Interviewer: The target is a bacterial transposase IS200-like domain-containing protein, or possibly one domain of it: MPSVRISKELASGIYYLTFTVRNWYYIFDRHNRFQILADSLKYCQKNKGVKIYAYVFMINHLHLIASGYDMIGFVRDFKRHTSKEMQNNIIATELGVLRLFDLGNGKYEFWSRTNMPKMIESEEYIIQKINYVHANPVRRQYVKKPEDWMWSSANPDSDIVIEPLVL

The starting binder is an antibody Fv: VH: EVQLVESGGGLVQPGGSLRLSCAASGFPVSGSRIHWVRQAPGKGLEWVASILPTLDIRSYADSVKGRFTISADTSKNTAYLQMNSLRAEDTAVYYCARVGGPDGDGAYFAYWGQGTLVTVSS VL: DIQMTQSPSSLSASVGDRVTITCRASQSIYEGVAWYQQKPGKAPKLLIYSDSNLQSGVPSRFSGSRSGTDFTLTISSLQPEDFATYYCQQSETGLITFGQGTKVEIK

A model of the two together, with the target as the first chain:
Amino acid sequence: MPSVRISKELASGIYYLTFTVRNWYYIFDRHNRFQILADSLKYCQKNKGVKIYAYVFMINHLHLIASGYDMIGFVRDFKRHTSKEMQNNIIATELGVLRLFDLGNGKYEFWSRTNMPKMIESEEYIIQKINYVHANPVRRQYVKKPEDWMWSSANPDSDIVIEPLVL
Amino acid sequence: EVQLVESGGGLVQPGGSLRLSCAASGFPVSGSRIHWVRQAPGKGLEWVASILPTLDIRSYADSVKGRFTISADTSKNTAYLQMNSLRAEDTAVYYCARVGGPDGDGAYFAYWGQGTLVTVSS
Amino acid sequence: DIQMTQSPSSLSASVGDRVTITCRASQSIYEGVAWYQQKPGKAPKLLIYSDSNLQSGVPSRFSGSRSGTDFTLTISSLQPEDFATYYCQQSETGLITFGQGTKVEIK
């Protein structure tokens, strides 16, 4: 049923990823924090072999449809790097919020704990999931149309490189 | 710890007004989406309104549009529900609730206040 | 608006029984459904989010599932503290609706 091309991409691993801020705290929409996420993704595209098929940055989480040769390592490194950059940014711009991420024992936890990346297993599902990702800012009433959200692969001005899917 | 405390309920005549408060502690209101949910005596839950203060996004149930206004004062860490042109069917316990959930995709209410009773009768 | 039709409206059960509560959405939804428990005089308590994920601190006897537009909350072995009213909730399109509720009573 799956085409030979899409079956091979799915077998090598296309993953749906969600990264959520601890306690669902709305934090990304200020102090250039969306750019921290974007810069880290671009770094991972250049240096960790990550291919991005769709993305969206919400105010308290992000979704990513991606592949790569070490997705577990990518998730770990992305979370570690962005957590450090967010901590530094919050210290400099909004110190009073930092305590929401301090566990009281010297540990800082920015991201909620997440399960392993979820592999996408069919052509129908990947298209549905891309549409879901792009529609998320509309469902959350940030914008009226998916293409109007600057921090999305649905926006034609997105500067994150998007890999075409071969069906 | 996250807490939400409602206040401002009471007895009011039809056509009157009340302002409910939802005082938050353990998190800044500016960084959250806050909702009001009501429950008439012996009845089910009804969503009323929501606010996302950082983008000033407000939403209302059709039953209250034009009569109720949700707002937030981030300096007091408090959300408000201004209820005007009150009707007998607005009689309910009013809860404020905070969106929660580990995946961040849905509007799931992990945190609720204790509720405040509004009674609209002559 | 998306309506959530909850059934049954009430049921009587004994401790140890398997209890199933169903909500049907009036149209297809992508967002997961949440389930709440409410005891008299108390605020609702979140049990299940995103169809099947157990909220922290909720006993494993609670489970949720989806089949098409049908959503199910199951209590595998009813306990005395489970006698309460249960609500489902959807949030598709940013508008929120609850089911009408299911009262679970002791037999």
């Amino acid at each position: 049923m799956p085409s030979v091309r899409i079956s091979k991409e799915l077998a090598s691993g296309i993953y749906y990823l969600t990264f959520t801020v601890r306690n669902w705290y709305y934090i990304f929409d200020r102090h250039n924090r969306f750019q921290i996420l974007a810069d880290s993704l671009k770094y991972c595209q250049k240096n960790k072999g990550v291919k991005i098929y769709a993305y969206v940055f919400m105010i308290n989480h992000l979704h990513l449809i991606a592949s790569g040769y070490d997705m577990i390592g990518f998730v770990r490194d992305f979370k570690r790097h962005t957590s450090k950059e967010m901590q530094n940014n919050i210290i400099a711009t909004e110190l009073g919020v930092l305590r929401l991420f301090d566990l009281g024992n010297g540990k800082y936890e920015f991201w909620s704990r997440t399960n392993m990346p979820k592999m996408i297993e069919s052509e129908e599902y990947i298209i549905q999931k891309i549409n879901y990702v792009h529609a998320n800012p509309v469902r959350r009433q940030y914008v009226k149309k998916p293409e109007d959200w600057m921090w999305s692969s649905a926006n034609p001005d997105s500067d994150i490189v998007i890999e075409p899917l071969v069906l | 710890e996250v807490q939400l405390v409602e206040s401002g309920g009471g007895l009011v005549q039809p056509g009157g007004s009340l302002r409910l408060s939802c005082a938050a502690s353990g998190f800044p209101v500016s960084g959250s989406r806050i909702h009001w949910v009501r429950q008439a005596p012996g009845k089910g839950l009804e969503w009323v309104a929501s606010i996302l203060p950082t983008l000033d996004i407000r939403s209302y149930a059709d039953s209250v549009k034009g009569r109720f206004t949700i707002s937030a004062d981030t300096s007091k860490n408090t959300a408000y529900l201004q209820m005007n042109s009150l009707r007998a069917e607005d009689t309910a316990v009013y809860y404020c609730a905070r969106v929660g959930g580990p995946d961040g995709d849905g509007a799931y209410f992990a945190y609720w206040g204790q509720g405040t009773l509004v009674t609209v009768s002559s | 608006d998306i309506q959530m039709t909850q059934s049954p409206s009430s049921l009587s059960a004994s401790v140890g029984d398997r209890v199933t509560i169903t909500c049907r959405a009036s149209q297809s939804i992508y967002e997961g459904v949440a389930w709440y428990q409410q005891k008299p005089g108390k605020a609702p308590k979140l049990l299940i989010y995103s169809d099947s994920n157990l909220q922290s601190g909720v006993p494993s006897r609670f489970s949720g599932s989806r089949s098409g537009t049908d959503f199910t909350l199951t209590i595998s072995s009813l306990q005395p503290e489970d006698f309460a009213t249960y609500y489902c909730q959807q949030s598709e399109t940013g508008l929120i609706t609850f089911g009408q509720g299911t009262k679970v009573e002791i037999k």

Where do they meet?

Designer: Mainly at a target loop running through N23, W24, Y25, Y26 and D29, and at a second patch comprising Y132, R139, R140, Q141 and Y142. The heavy chain reaches both, while the light chain meets the second. Antibody residues carry H: for heavy or L: for light, numbered sequentially along each chain, and target residues have no prefix. Every structure and verdict here comes from computation, not from measured binding.

Interviewer: What does L to R at position H:55 do?

Designer: The predicted effect is positive, and this candidate becomes the current lead. The leucine in CDR-H2 rests against I59 and Y142. Arginine gives up Y142 but keeps I59 and forms a salt bridge with D29. Its long stem and charged tip probably suit a spot where a hydrophobic residue lies near an acid.

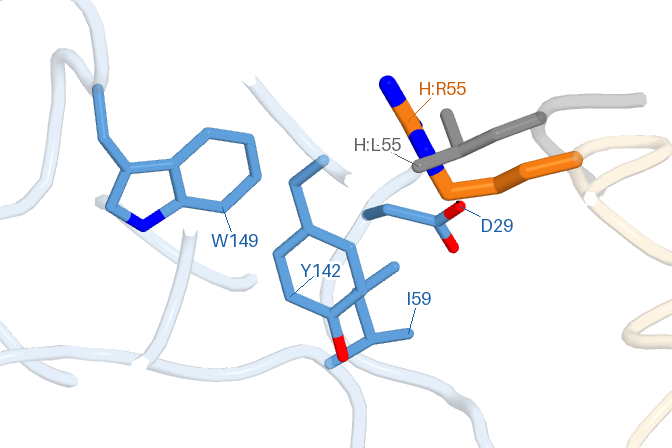
L to R at position H:55 near D29, I59, Y142 and W149, with the old side chain gray, the new one orange and target residues blue. In every panel, a dashed line is a polar contact in that particular model; a bond that most other predictions lack is treated as absent in the text.

Interviewer: How about R to E at position H:33, R to K at position H:98 and A to E at position H:107?

Designer: Together they have a positive predicted effect and are carried forward. In CDR-H1, H:E33 stays against Y26 and adds a hydrogen bond to it. In CDR-H3, H:K98 preserves the hydrogen bond to the N23 backbone, and H:E107 forms a salt bridge with R140, which alanine only grazes. The antibody repositions, and L:E31 loses its own bridge to R140. Extra negative charge plausibly suits this arginine-bearing surface, but no single change can take the credit.

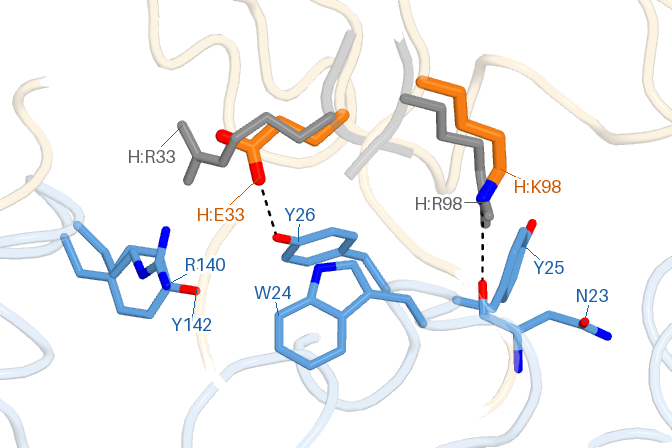
R to E at position H:33 and R to K at position H:98, shown with N23, W24, Y25, Y26, R140 and Y142.

Interviewer: And L to I at position H:52 with P to E at position H:102?

Designer: The predicted effect is neutral, so the current lead stays. Isoleucine lies against Y26 just as leucine does. The CDR-H3 proline only brushes the target, whereas glutamate hydrogen-bonds to S112. That bond brings no evident net gain, perhaps because it merely replaces bonds to water.

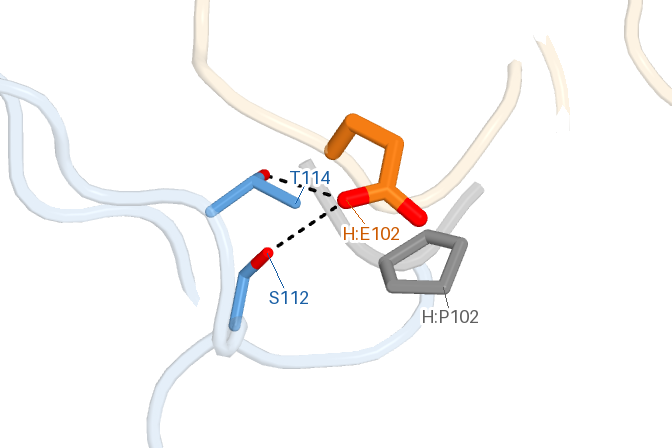
P to E at position H:102 beside S112 and T114, with the old binder overlaid on the new pose.

Interviewer: What happens with E to D at position L:31?

Designer: It has a negative predicted effect and is dropped. Both acids in this CDR-L1 position touch Y132, hydrogen-bond to it and form a salt bridge with R139, so the contacts do not explain the loss. The shorter aspartate may reach those partners with poorer geometry.

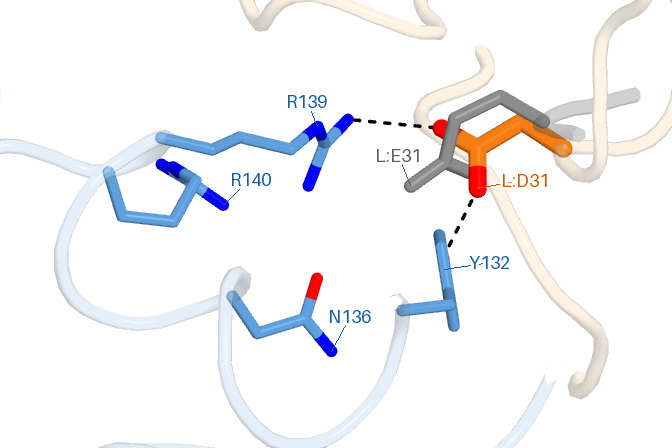
E to D at position L:31, with Y132, N136, R139 and R140.

Interviewer: What about S to A at position H:59?

Designer: Here the predicted effect is neutral, and serine is retained. Its hydroxyl in CDR-H2 hydrogen-bonds to Q141, which alanine hardly reaches. Since this change comes alone, that bond appears dispensable.

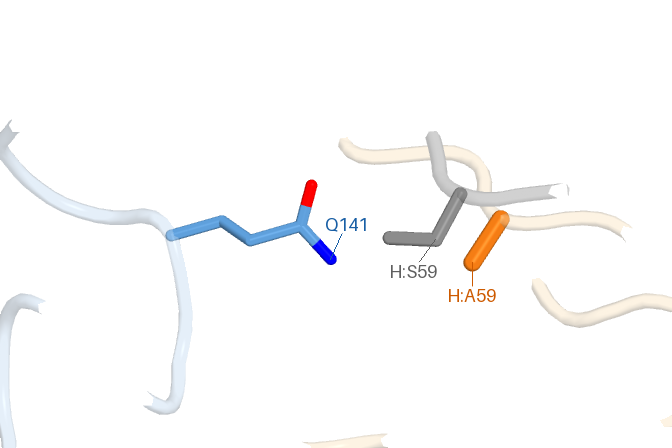
S to A at position H:59, next to Q141.

Interviewer: Suppose we pair I to D at position H:57 with Y to Q at position L:30?

Designer: The predicted effect is strongly negative, and neither is kept. The CDR-H2 isoleucine nestles against Q141 and Y142, while aspartate finds no lasting partner. Glutamine in CDR-L1 still meets Y132, though without tyrosine's ring. The binder moves, and H:S59 loses its bond to Q141. Lost hydrophobic contact is a likely cause, but either change could contribute.

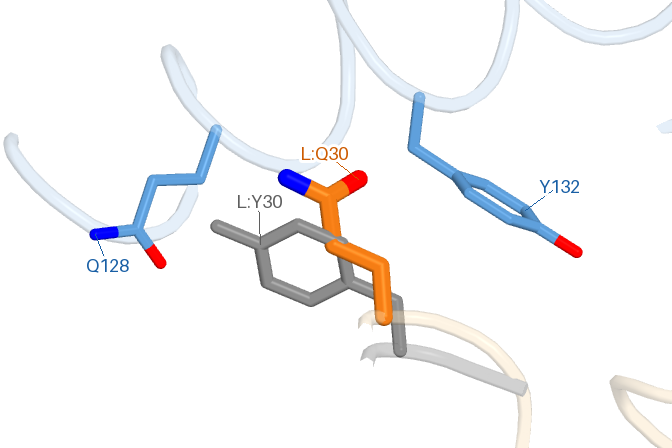
Y to Q at position L:30, with Q128 and Y132.

Interviewer: How do G to Y at position H:31 and S to D at position L:91 fare?

Designer: Their predicted effect is positive, giving a new current lead. Glycine in CDR-H1 offers a backbone hydrogen bond to Y26. Tyrosine keeps it, lays its ring against I27, R30 and V97, and hydrogen-bonds to E94. Nearby, H:F27 and H:K98 settle against Y25 as H:P28 leaves it. In CDR-L3, aspartate loses the backbone hydrogen bond that serine makes to R139 and has no stable contact. The tyrosine looks the likelier contributor, although it is not tested alone.

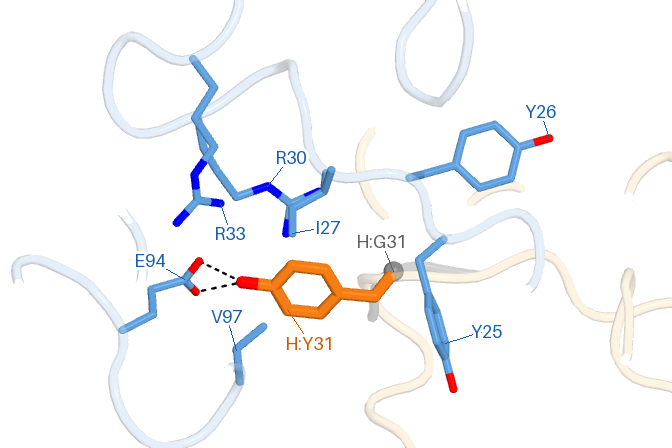
G to Y at position H:31 among Y25, Y26, I27, R30, R33, E94 and V97.

Interviewer: What of G to S at position H:100 plus G to K at position H:106?

Designer: The pair is set aside, with a negative predicted effect. Like the CDR-H3 glycines they replace, both only skim the target, serine at N23 and W24, and lysine at W24 and R140. The antibody sits differently, gaining some bonds but losing the contacts of H:Y31 with I27 and H:K98 with Y25. The loop may need glycine's flexibility, or lysine may be unwelcome near R140.

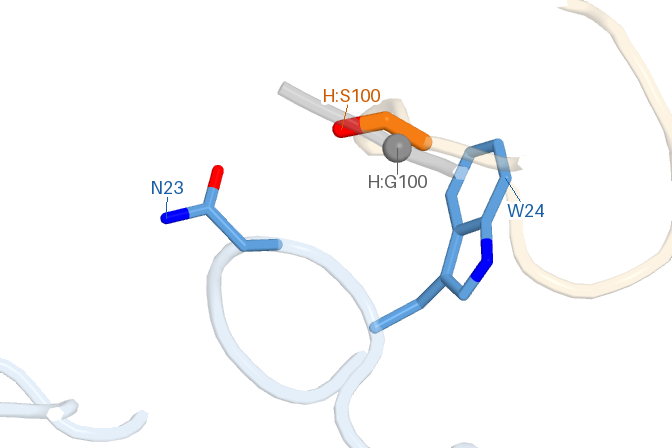
G to S at position H:100, beside N23 and W24.

Interviewer: Consider K to T at position H:98, G to Y at position H:106 and Y to W at position L:30.

Designer: That candidate has a strongly negative predicted effect, and the current lead stands. Threonine, probably too short, loses lysine's hold on the N23 backbone and Y25. H:Y106 makes only glancing contact with W24, as glycine does. Tryptophan spreads from Y132 onto Y125 and K129, but the binder is displaced, and that wider contact does not rescue the combination.

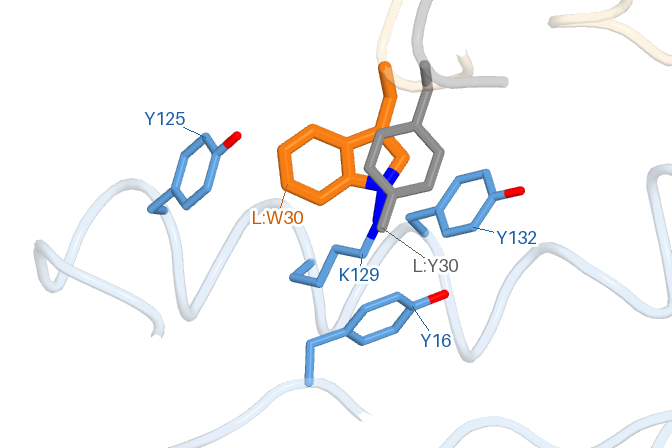
Y to W at position L:30, with Y16, Y125, K129 and Y132.

Interviewer: And S to A at position H:32 with V to A at position H:99?

Designer: The predicted effect is positive, and both join the current lead. Position H:32 in CDR-H1 only grazes Y26 either way. In CDR-H3, alanine gives up most of valine's contact with W24, while H:Y111 gains a hydrogen bond to N23. Smaller side chains might let the loops settle better, but the contacts offer only a partial explanation.

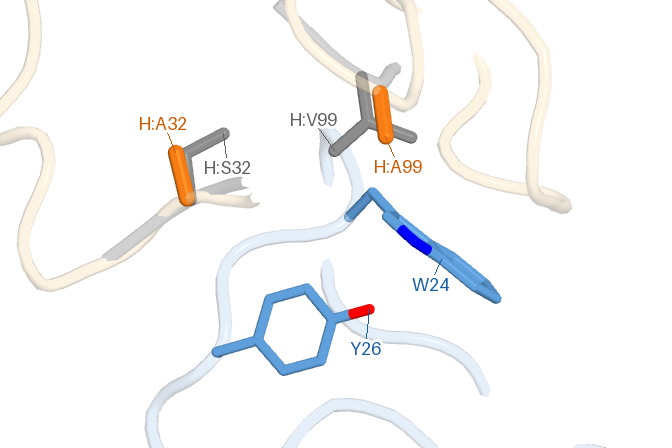
V to A at position H:99 and S to A at position H:32, near W24 and Y26.

Interviewer: What comes of S to N at position H:59, G to D at position H:106 and Y to F at position H:111?

Designer: A negative predicted effect, so they are left out. Asparagine maintains the hydrogen bond to Q141, and aspartate, like glycine, scarcely meets W24. Phenylalanine lacks the hydroxyl with which this CDR-H3 tyrosine bonds to N23, and it drops out of the interface. That loss may matter, as may replacing the glycine.

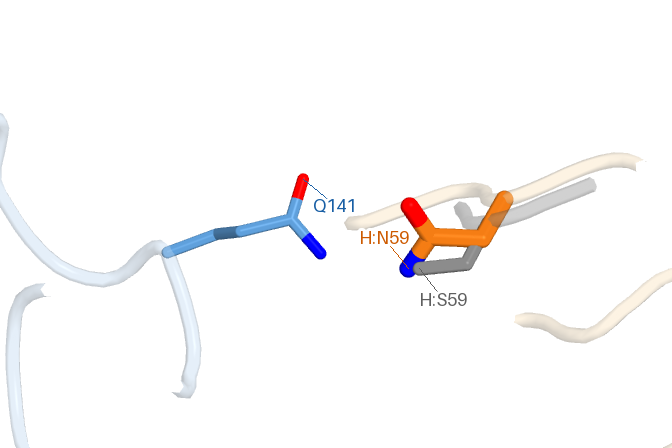
S to N at position H:59, next to Q141.

Interviewer: How about E to T at position H:107 with Y to M at position L:30?

Designer: The predicted effect is neutral, leaving the current lead in place. Glutamate lies against W24 and R140, hydrogen-bonds to W24 and Y26, and forms a salt bridge with R140. Threonine manages only a hydrogen bond to R140. Methionine keeps Y132 and extends to Q128 and K129. A gain may offset a loss, or both positions may be tolerant.

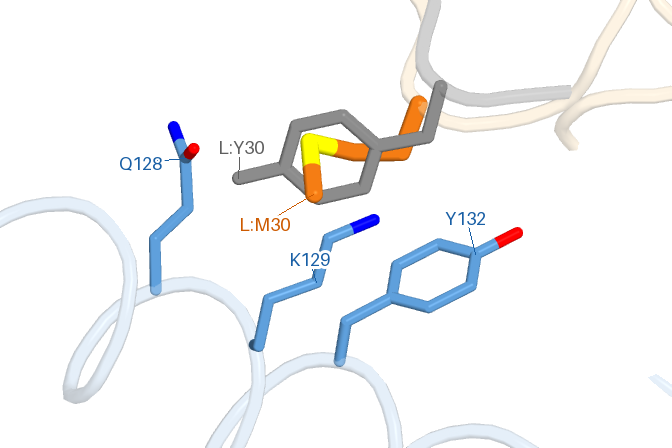
Y to M at position L:30, with Q128, K129 and Y132.

Interviewer: And F to D at position H:27 alongside G to Y at position H:104?

Designer: Their predicted effect is negative, and neither goes forward. In CDR-H1, aspartate still touches Y25 and adds a hydrogen bond, but the ring against ring contact is gone. The CDR-H3 tyrosine only brushes T20 and S112, adding little over glycine. H:K98 also leaves Y25, and H:Y111 releases N23, suggesting that the fit around this target loop suffers.

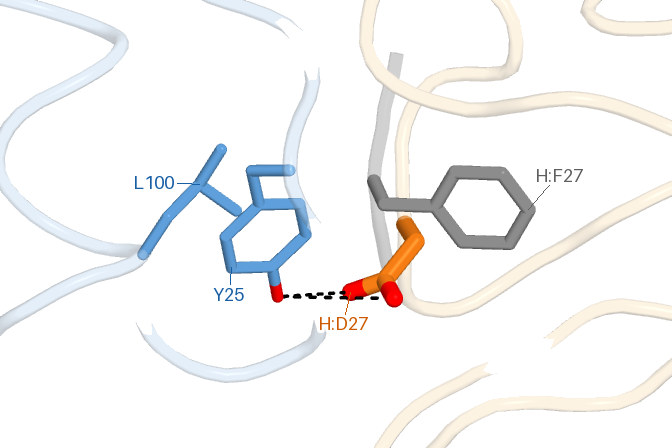
F to D at position H:27, near Y25 and L100.

Interviewer: What about P to T at position H:28, G to N at position H:101 and Y to L at position L:30?

Designer: The predicted effect is strongly negative, so these are discarded. The CDR-H1 proline rests on L100, which threonine hardly touches. Asparagine in CDR-H3 makes no firm contact, and leucine still meets Y132. As the antibody reorients, H:T54 loses its hydrogen bonds to D29 and R30, and H:Y31 leaves I27. Replacing proline and glycine may alter loop shape, though the three changes cannot be separated.

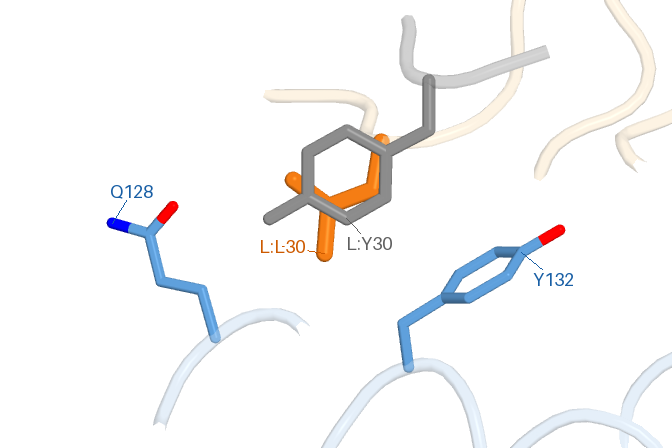
Y to L at position L:30, with Q128 and Y132.

Interviewer: Which design comes out on top?

Designer: The current lead, carrying H:Y31, H:A32, H:E33, H:R55, H:K98, H:A99, H:E107 and L:D91. Its modelled interface is confident, and it is predicted to be far better than the start.

Its sequence is: VH: EVQLVESGGGLVQPGGSLRLSCAASGFPVSYAEIHWVRQAPGKGLEWVASILPTRDIRSYADSVKGRFTISADTSKNTAYLQMNSLRAEDTAVYYCAKAGGPDGDGEYFAYWGQGTLVTVSS VL: DIQMTQSPSSLSASVGDRVTITCRASQSIYEGVAWYQQKPGKAPKLLIYSDSNLQSGVPSRFSGSRSGTDFTLTISSLQPEDFATYYCQQDETGLITFGQGTKVEIK

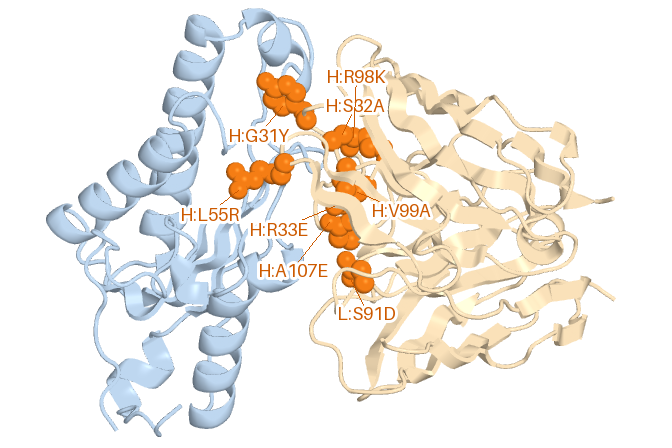
The whole final complex, with the target pale blue, the binder pale orange and side chains that differ from the start as orange spheres.

Interviewer: So what does this target want from a binder?

Designer: The predictions favor close cover of the N23 to R30 loop, with a tyrosine at H:31 reaching I27, V97 and E94, an aromatic at H:27 against Y25, and H:K98 and H:Y111 bonding to N23. They favor glutamate at H:33 by Y26 and at H:107 by R140, although threonine at H:107 is tolerated alongside L:M30. Hydrophobic contact from H:P28 to L100, H:I57 to Y142 and L:Y30 to Y132 also appears useful, as do small residues at H:32 and H:99. Most of this is inferred from grouped changes.

The isolated changes favor arginine over leucine at H:55, even though its D29 salt bridge is absent from the final model, and glutamate over aspartate at L:31. The H:59 hydroxyl seems optional.

The predictions discourage swapping hydrophobic contacts for aspartate or shortening H:K98. They also suggest leaving the CDR-H3 glycines alone, since every candidate that replaces one fares worse, albeit always alongside other changes.